Target, a short-chain dehydrogenase: MPQEDKAILITGCSSGIGHACAQGLARRGYQVIASARGEADVARLREEGLTAVRLDVDDPASIAEAVAATLELTGGRLWGLFNNAGYGQPGAVEDLTREALRAQLETNLLGAHDLTCRLIPVMRRQGGGRIVQNSSLLGLIGLHYRGAYVASKFALEGLTDTLRLELHGSGIQVSLIEPGPITSRFRDNAYAMWRHHVDARHSRHRQAYEAMESRLLRDGPVQPFTLPPEAVLKRLIHALESPRPRPRYSVTLPTHLVGAARRLLPTRGLDWLTRRISRGGAG

Starting minibinder: QTPVPRFFDEHPDPKDTFKAGRKLYRKARKEYRAAGGGDKKVRRRYLRALMIHSLAYLVWMFDQQPDDV

Computed backbone of the complex, before any changes:
């Protein structure tokens, strides 16, 4: 099918990976339905020339409305879904309230699942489609003070692997993209969530949290290991266009190395490595 | 030869560890290519150096971007 006949819905388009992917796919000739949770961001996306809808993945009513609006715009078809909306909740596992962990899972797992389940029947009726999940290298390993985010991405990895098996032969292809360091505003959201949900003053982790707060507030330049969001777009294009999309796309060299370490190291070896990389970051 | 964990203990600064690991790897790779792959001791030294270099790269990368993505 020509790109102009293929509609793509993207969640989390207000900034970062989602924004770059929405713009890049629109320039490539796709019918992009961009989305954001806030009306101001939707308006901004429209001012940039994108078709945009409001979609808050935490709200089933918003999901239902966004699906209906998307299908009205596309004439009842959808070639691709890119589940990109998400955030990371910092904090030691023992400092995560039930509510903080639930909120993390709601956005990064349950919302994407709800949206995906509403769109699978559409893709089945048209005889195919592409579902792409934005995961993380933290869907492959744990890391100190990232336990909520890690849990959400590990769960997404497992659920997506199972879905891919269940959709075999349907014409619907399912892929995971696993980014490492990508230039984004992800740290700003993480800082806000940490301040909202974590009582740092009464934690035994208080000293580590002081170091973490400093890192979260740092305006850092692009590092040699950080790639622009276009690196994710490149893999997304392959997932949408290849007759044999890969089940999993690692983005950045660190992600490939983490994947190899996960497969080759026994648990104690991986723990040794992870403690080493966490201390280097915390110091 | 130094065990892998001890190599990292002897180089506490992540950037210095990466530089030392890279130098070790480049030397071992040169020796491995010169031997044509048939010498088991040279191959083992090369694989160890590759492991050290790869792990040192991860340690340095996370030191630069510990909480991104």
């Amino acid at each position: 099918m020509p790109q102009e006949d293929k509609a793509i819905l993207i969640t989390g388009c207000s900034s970062g990976i989602g924004h770059a992917c929405a713009q890049g796919l629109a320039r490539r000739g796709y019918q992009v339905i961009a989305s954001a949770r806030g009306e101001a961001d939707v308006a901004r996306l429209r001012e940039e020339g994108l078709t945009a809808v409001r979609l808050d993945v935490d709200d089933p009513a918003s999901i239902a409305e966004a699906v209906a609006a998307t299908l009205e715009l596309t004439g009842g078809r959808l070639w691709g879904l890119f589940n990109n909306a998400g955030y990371g909740q910092p904090g030691a596992v023992e400092d995560l309230t039930r509510e903080a962990l639930r909120a993390q899972l709601e956005t990064n797992l349950l919302g994407a699942h709800d949206l995906t389940c509403r769109l699978i029947p559409v893709m089945r009726r048209q005889g195919g489609g592409r579902i792409v999940q934005n995961s993380s290298l933290l869907g492959l390993i744990g890391l100190h003070y990232r336990g909520a985010y890690v849990a959400s991405k590990f769960a997404l990895e497992g659920l997506t692997d199972t879905l891919r098996l269940e959709l075999h032969g349907s014409g619907i292809q399912v892929s995971l993209i696993e980014p490492g360091p990508i230039t984004s505003r992800f740290r700003d959201n993480a800082y806000a969530m940490w301040r909202h949900h974590v009582d740092a003053r009464h934690s035994r982790h208080r000293q580590a949290y002081e170091a973490m707060e400093s890192r979260l507030l740092r305006d850092g330049p692009v590092q040699p290991f950080t790639l622009p969001p276009e690196a994710v777009l490149k893999r997304l294009i392959h997932a949408l266009e290849s007759p044999r999309p890969r089940p999993r796309y690692s983005v950045t060299l660190p992600t490939h190395l983490v994947g190899a370490a996960r497969r080759l190291l026994p648990t104690r070896g991986l723990d040794w490595l992870t403690r080493r990389i966490s201390r280097g970051g915390a110091g | 030869q130094t065990p892998v964990p001890r190599f990292f203990d002897e180089h506490p600064d992540p950037k210095d560890t990466f530089k030392a690991g890279r130098k070790l790897y480049r030397k071992a790779r040169k020796e491995y290519r010169a031997a044509g792959g048939g010498d088991k001791k040279v191959r083992r030294r090369y694989l160890r150096a590759l492991m050290i270099h790869s792990l040192a790269y991860l340690v340095w990368m996370f030191d630069q971007q510990p909480d991104d993505v």

All structures and changes in binding described here are computed, with none measured in an experiment.

## Asp67Tyr

Binder Asp67, in the C-terminal tail, forms a salt bridge with target Arg215 and a backbone hydrogen bond to Arg146. With tyrosine, predicted affinity increases, and the mutation is kept. The ring lies against target Arg146, Arg187, Met212, Arg215 and Leu216, and this broad packing probably outweighs the lost charge pair.

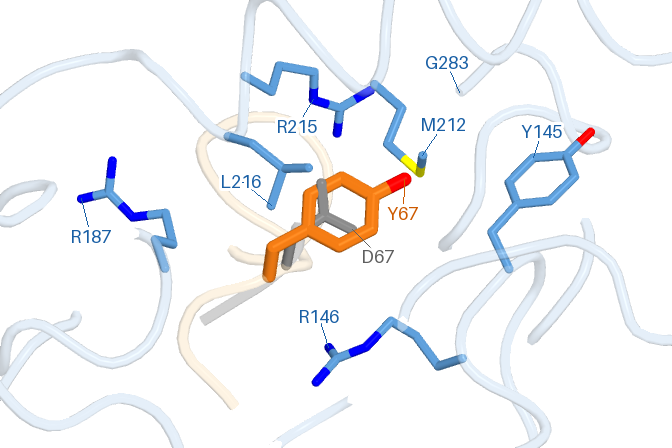
Asp67Tyr near target Arg146, Met212 and Arg215, with the old side chain gray, the new one orange and target residues blue. These views use one predicted model apiece and draw its polar contacts as dashes; only those that persist from model to model count as bonds in the text.

## Pro66Tyr

The neighboring Pro66 touches target Arg215, and its backbone hydrogen-bonds to Arg146. Computed binding goes up, making this mutant the best design so far. Tyr66 reaches target Leu143, Ile277 and Ser278 and hydrogen-bonds to the backbone of His144, apparently filling space that proline cannot.

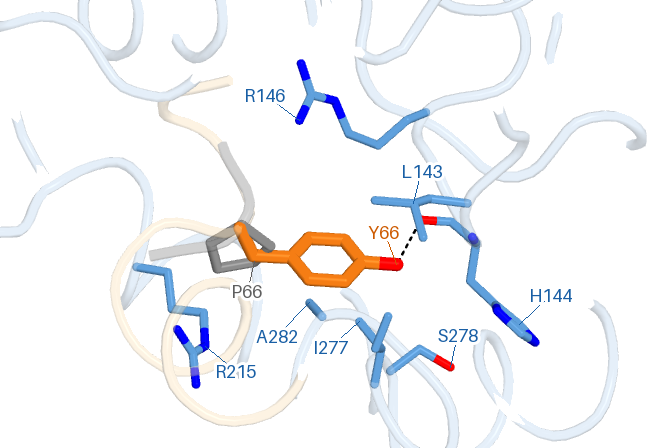
Pro66Tyr with target Leu143, His144 and Ile277.

## Tyr57Glu + Phe62Trp

In the binder's third helix, Tyr57 rests on target Phe225, Leu253, Pro254 and Leu257, and Phe62 on Leu137, Leu143, Val258 and Ile277. Predicted affinity decreases sharply, and the pair is dropped. No reliable bound structure emerges. A charge on a nonpolar surface or an oversized ring could each be responsible.

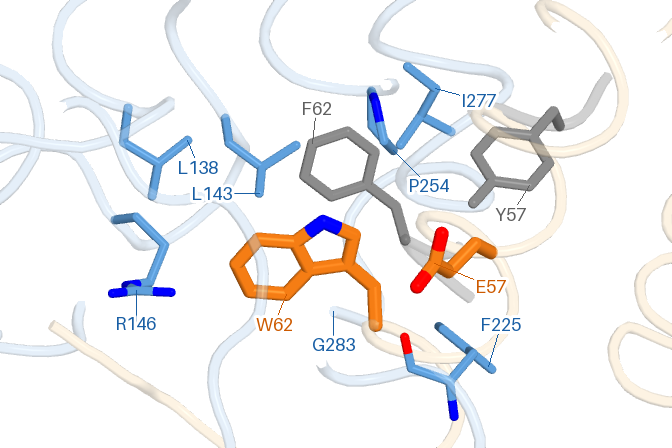
Tyr57Glu + Phe62Trp with target Leu143, Phe225, Pro254 and Ile277.

## Gln65Phe

Gln65, in the binder's tail, touches target Pro181, Val222 and Phe225 and hydrogen-bonds to Thr226 and the Val222 backbone. Computed binding goes down, so glutamine stays. Phenylalanine reaches target Pro254 but gives up the hydrogen bonds. Binder Tyr57 and Leu58 lose contact with that proline, which suggests crowding.

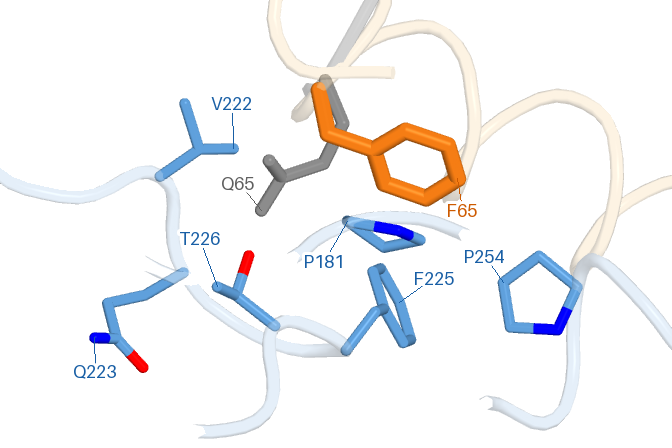
Gln65Phe with target Val222, Thr226 and Pro254.

## Leu58Gln

Binder Leu58 sits in the third helix against target Pro254, Leu257 and Val258. The mutant shows a large decrease in predicted affinity and is discarded. It cannot be placed on the target with confidence, probably because a polar amide suits this hydrophobic patch poorly.

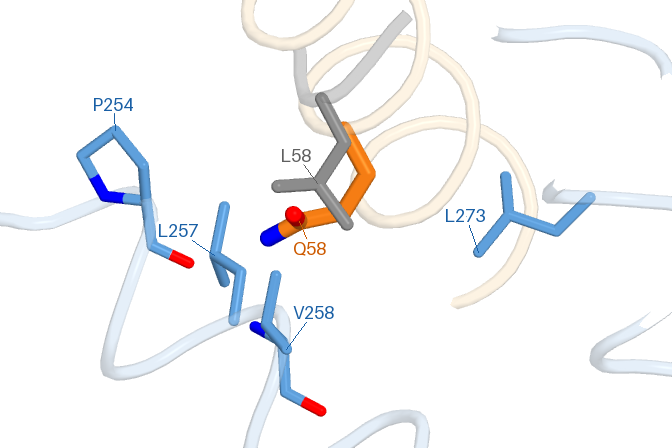
Leu58Gln laid onto the earlier design's pose, with target Pro254, Leu257 and Val258.

## Pro5Glu + Gln65Asn

Pro5, in the binder's first helix, touches target Trp272, while Gln65 hydrogen-bonds to target Val222 and Thr226. Computed binding goes up, and both mutations carry forward. Glu5 still meets Trp272, and the shorter Asn65 retains only target Pro181. The contacts do not explain the gain, and neither mutation can be credited alone.

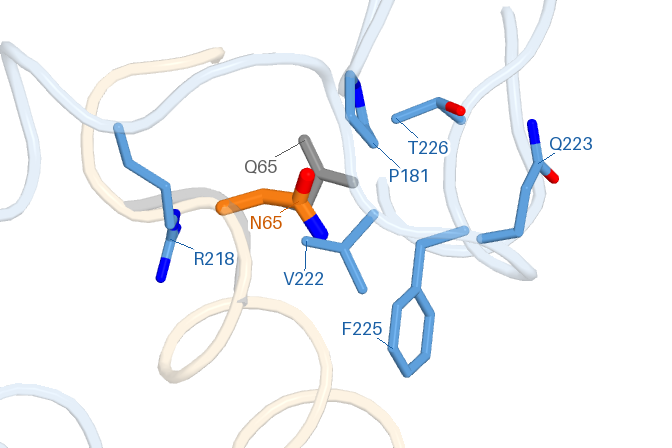
Gln65Asn with target Pro181, Val222 and Thr226.

## Val69Trp

The binder's last residue, Val69, nestles against target Leu137, Leu138 and Pro181. Tryptophan brings a steep decrease in predicted affinity and is not kept. It lies instead among target Pro90, Tyr149, Phe186 and their neighbors, and the binder shifts, losing some helix contacts with target Pro181, Pro254 and Leu257. The ring seems too large for valine's site.

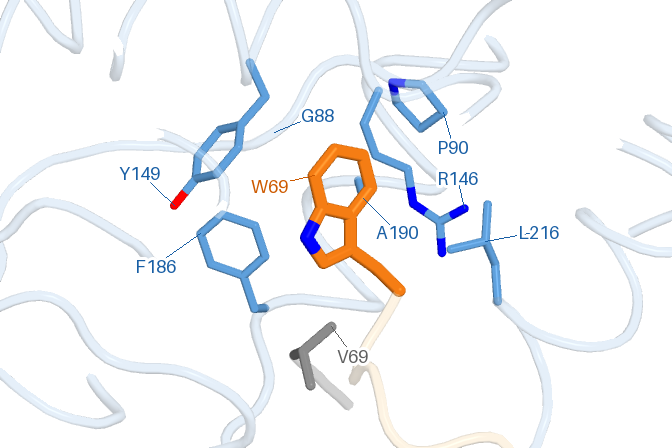
Val69Trp with target Pro90, Tyr149 and Phe186, the old binder laid onto the new pose.

## Leu55Phe

Leu55, on the binder's third helix, contacts target Leu273. Predicted affinity increases, and Phe55 joins the best design so far. The ring keeps Leu273 and adds target Leu265 and Trp272, likely burying more of this nonpolar surface.

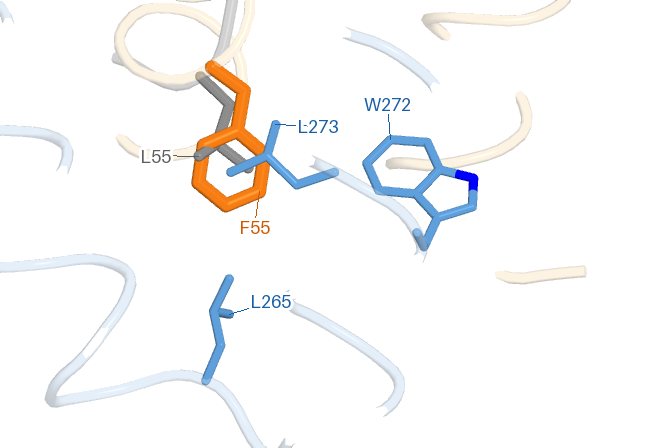
Leu55Phe with target Leu265, Trp272 and Leu273.

## Phe8Ile + Asp63His

Binder Phe8, in the first helix, lies against target Trp272 and Arg276, with a backbone hydrogen bond to the latter. Asp63, in the third, forms a salt bridge with target Arg215. Computed binding goes down a long way, and both mutations are rejected. Ile8 keeps its neighbors but loses the hydrogen bond, while His63 trades the salt bridge for a backbone hydrogen bond. Either loss could matter.

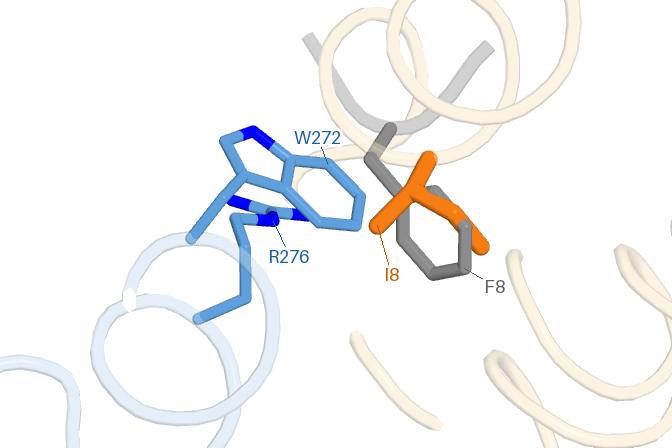
Phe8Ile with target Trp272 and Arg276.

## Tyr67Asp

This mutation restores the starting residue in place of binder Tyr67, which touches target Arg146, Arg187, Met212, Arg215 and Leu216. Predicted affinity decreases, so tyrosine remains. Aspartate regains the Arg215 salt bridge but loses Arg146 and Met212, and binder Asp63 no longer pairs with Arg215. Packing again appears more useful here than charge.

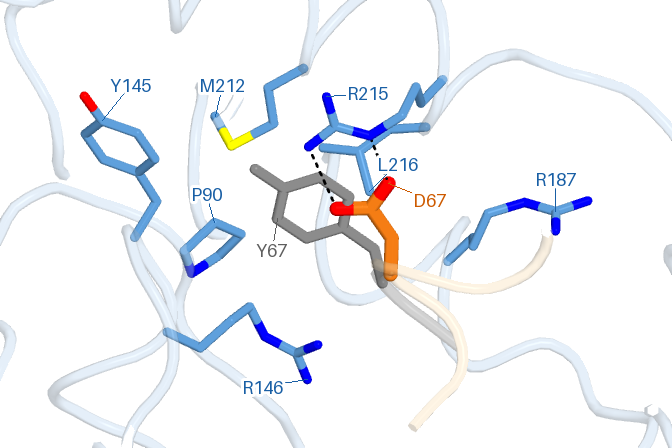
Tyr67Asp with target Arg146, Met212 and Arg215.

## Glu5Lys

Binder Glu5 rests against target Trp272. Reversing its charge leaves computed binding about the same, and glutamate is retained. Lysine touches the same tryptophan, suggesting that the sign of the charge matters little here.

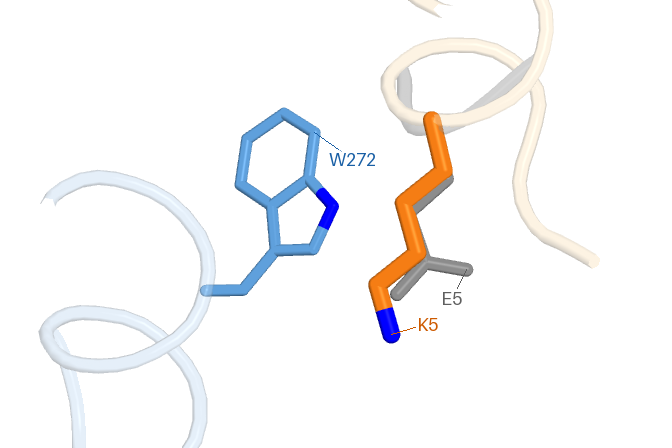
Glu5Lys beside target Trp272.

## Phe62Leu + Tyr66Leu

Binder Phe62 contacts target Leu137, Leu143, Val258 and Ile277. Tyr66 meets target Leu143, Arg146, Arg215 and Ser278 and hydrogen-bonds to the His144 backbone. With both leucines, computed binding goes down, and the mutant is set aside. Leu62 loses Leu143 and Val258, while Leu66 loses the His144 bond and the packing against Arg146 and Ser278. The smaller side chains probably underfill the site, though their effects cannot be separated.

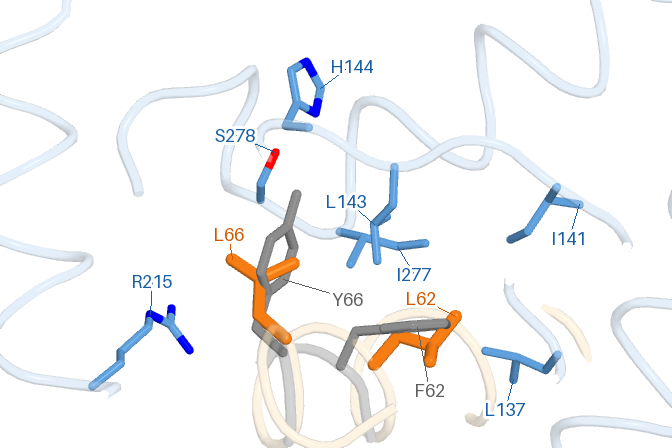
Phe62Leu + Tyr66Leu with target Leu137, Leu143, His144 and Ile277.

## Val4Thr

Val4, in the binder's first helix, also touches target Trp272. Predicted affinity is essentially unchanged, and valine stays. Threonine has a similar shape and preserves the contact, which may be why its hydroxyl is tolerated.

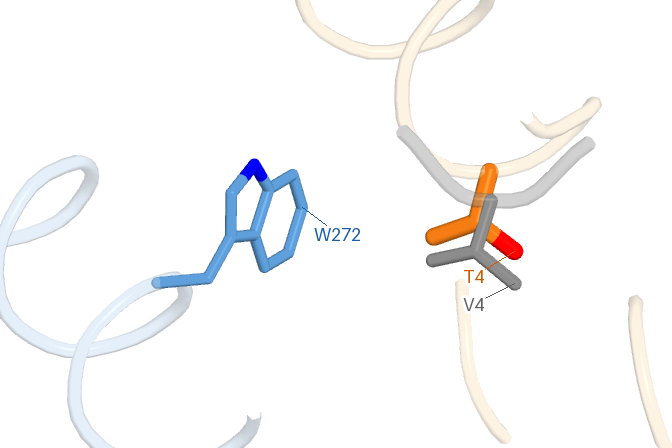
Val4Thr beside target Trp272.

## Phe62Asp

Here binder Phe62, set among target Leu137, Leu143, Val258 and Ile277, is replaced on its own. Computed binding goes down steeply, and the mutation is not adopted. The complex no longer has a dependable predicted arrangement. Aspartate likely both removes the ring's packing and brings a charge into a hydrophobic pocket.

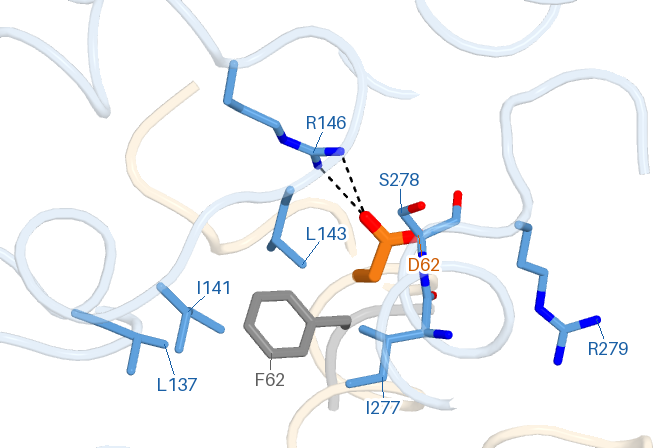
Phe62Asp with target Leu137, Leu143 and Ile277.

## The final design

The best design overall carries Pro5Glu + Leu55Phe + Gln65Asn + Pro66Tyr + Asp67Tyr, with a large increase in predicted affinity over the start.

Final sequence: QTPVERFFDEHPDPKDTFKAGRKLYRKARKEYRAAGGGDKKVRRRYLRALMIHSFAYLVWMFDQNYYDV

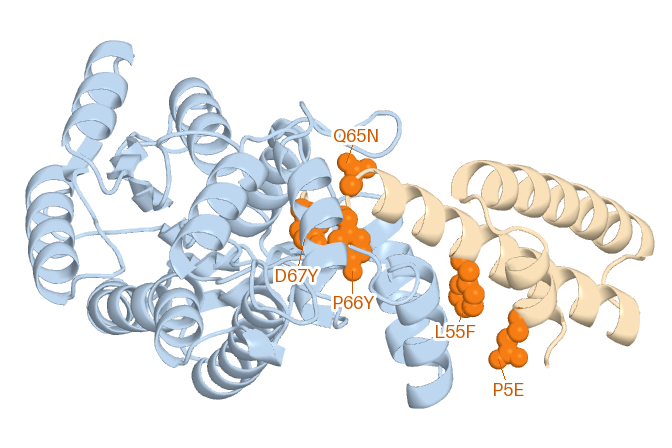
The final complex, with the target pale blue, the binder pale orange and side chains that differ from the start as orange spheres.

## What the target wants

The predictions favor a hydrophobic face on the binder's third helix: phenylalanine at 55 against target Leu265, Trp272 and Leu273, leucine at 58, and phenylalanine at 62. In the tail they favor tyrosines at 66 and 67, even though the nearby target arginines might suggest an acidic residue. Compact side chains fare better than bulky rings at 65 and 69, while positions 4 and 5 tolerate the swaps to threonine and lysine.

They argue against a polar residue at binder position 58, a negative charge at 62 and tryptophan at 69. Binder Phe8, Tyr57 and Asp63 also look worth keeping, although that evidence comes only from paired mutations.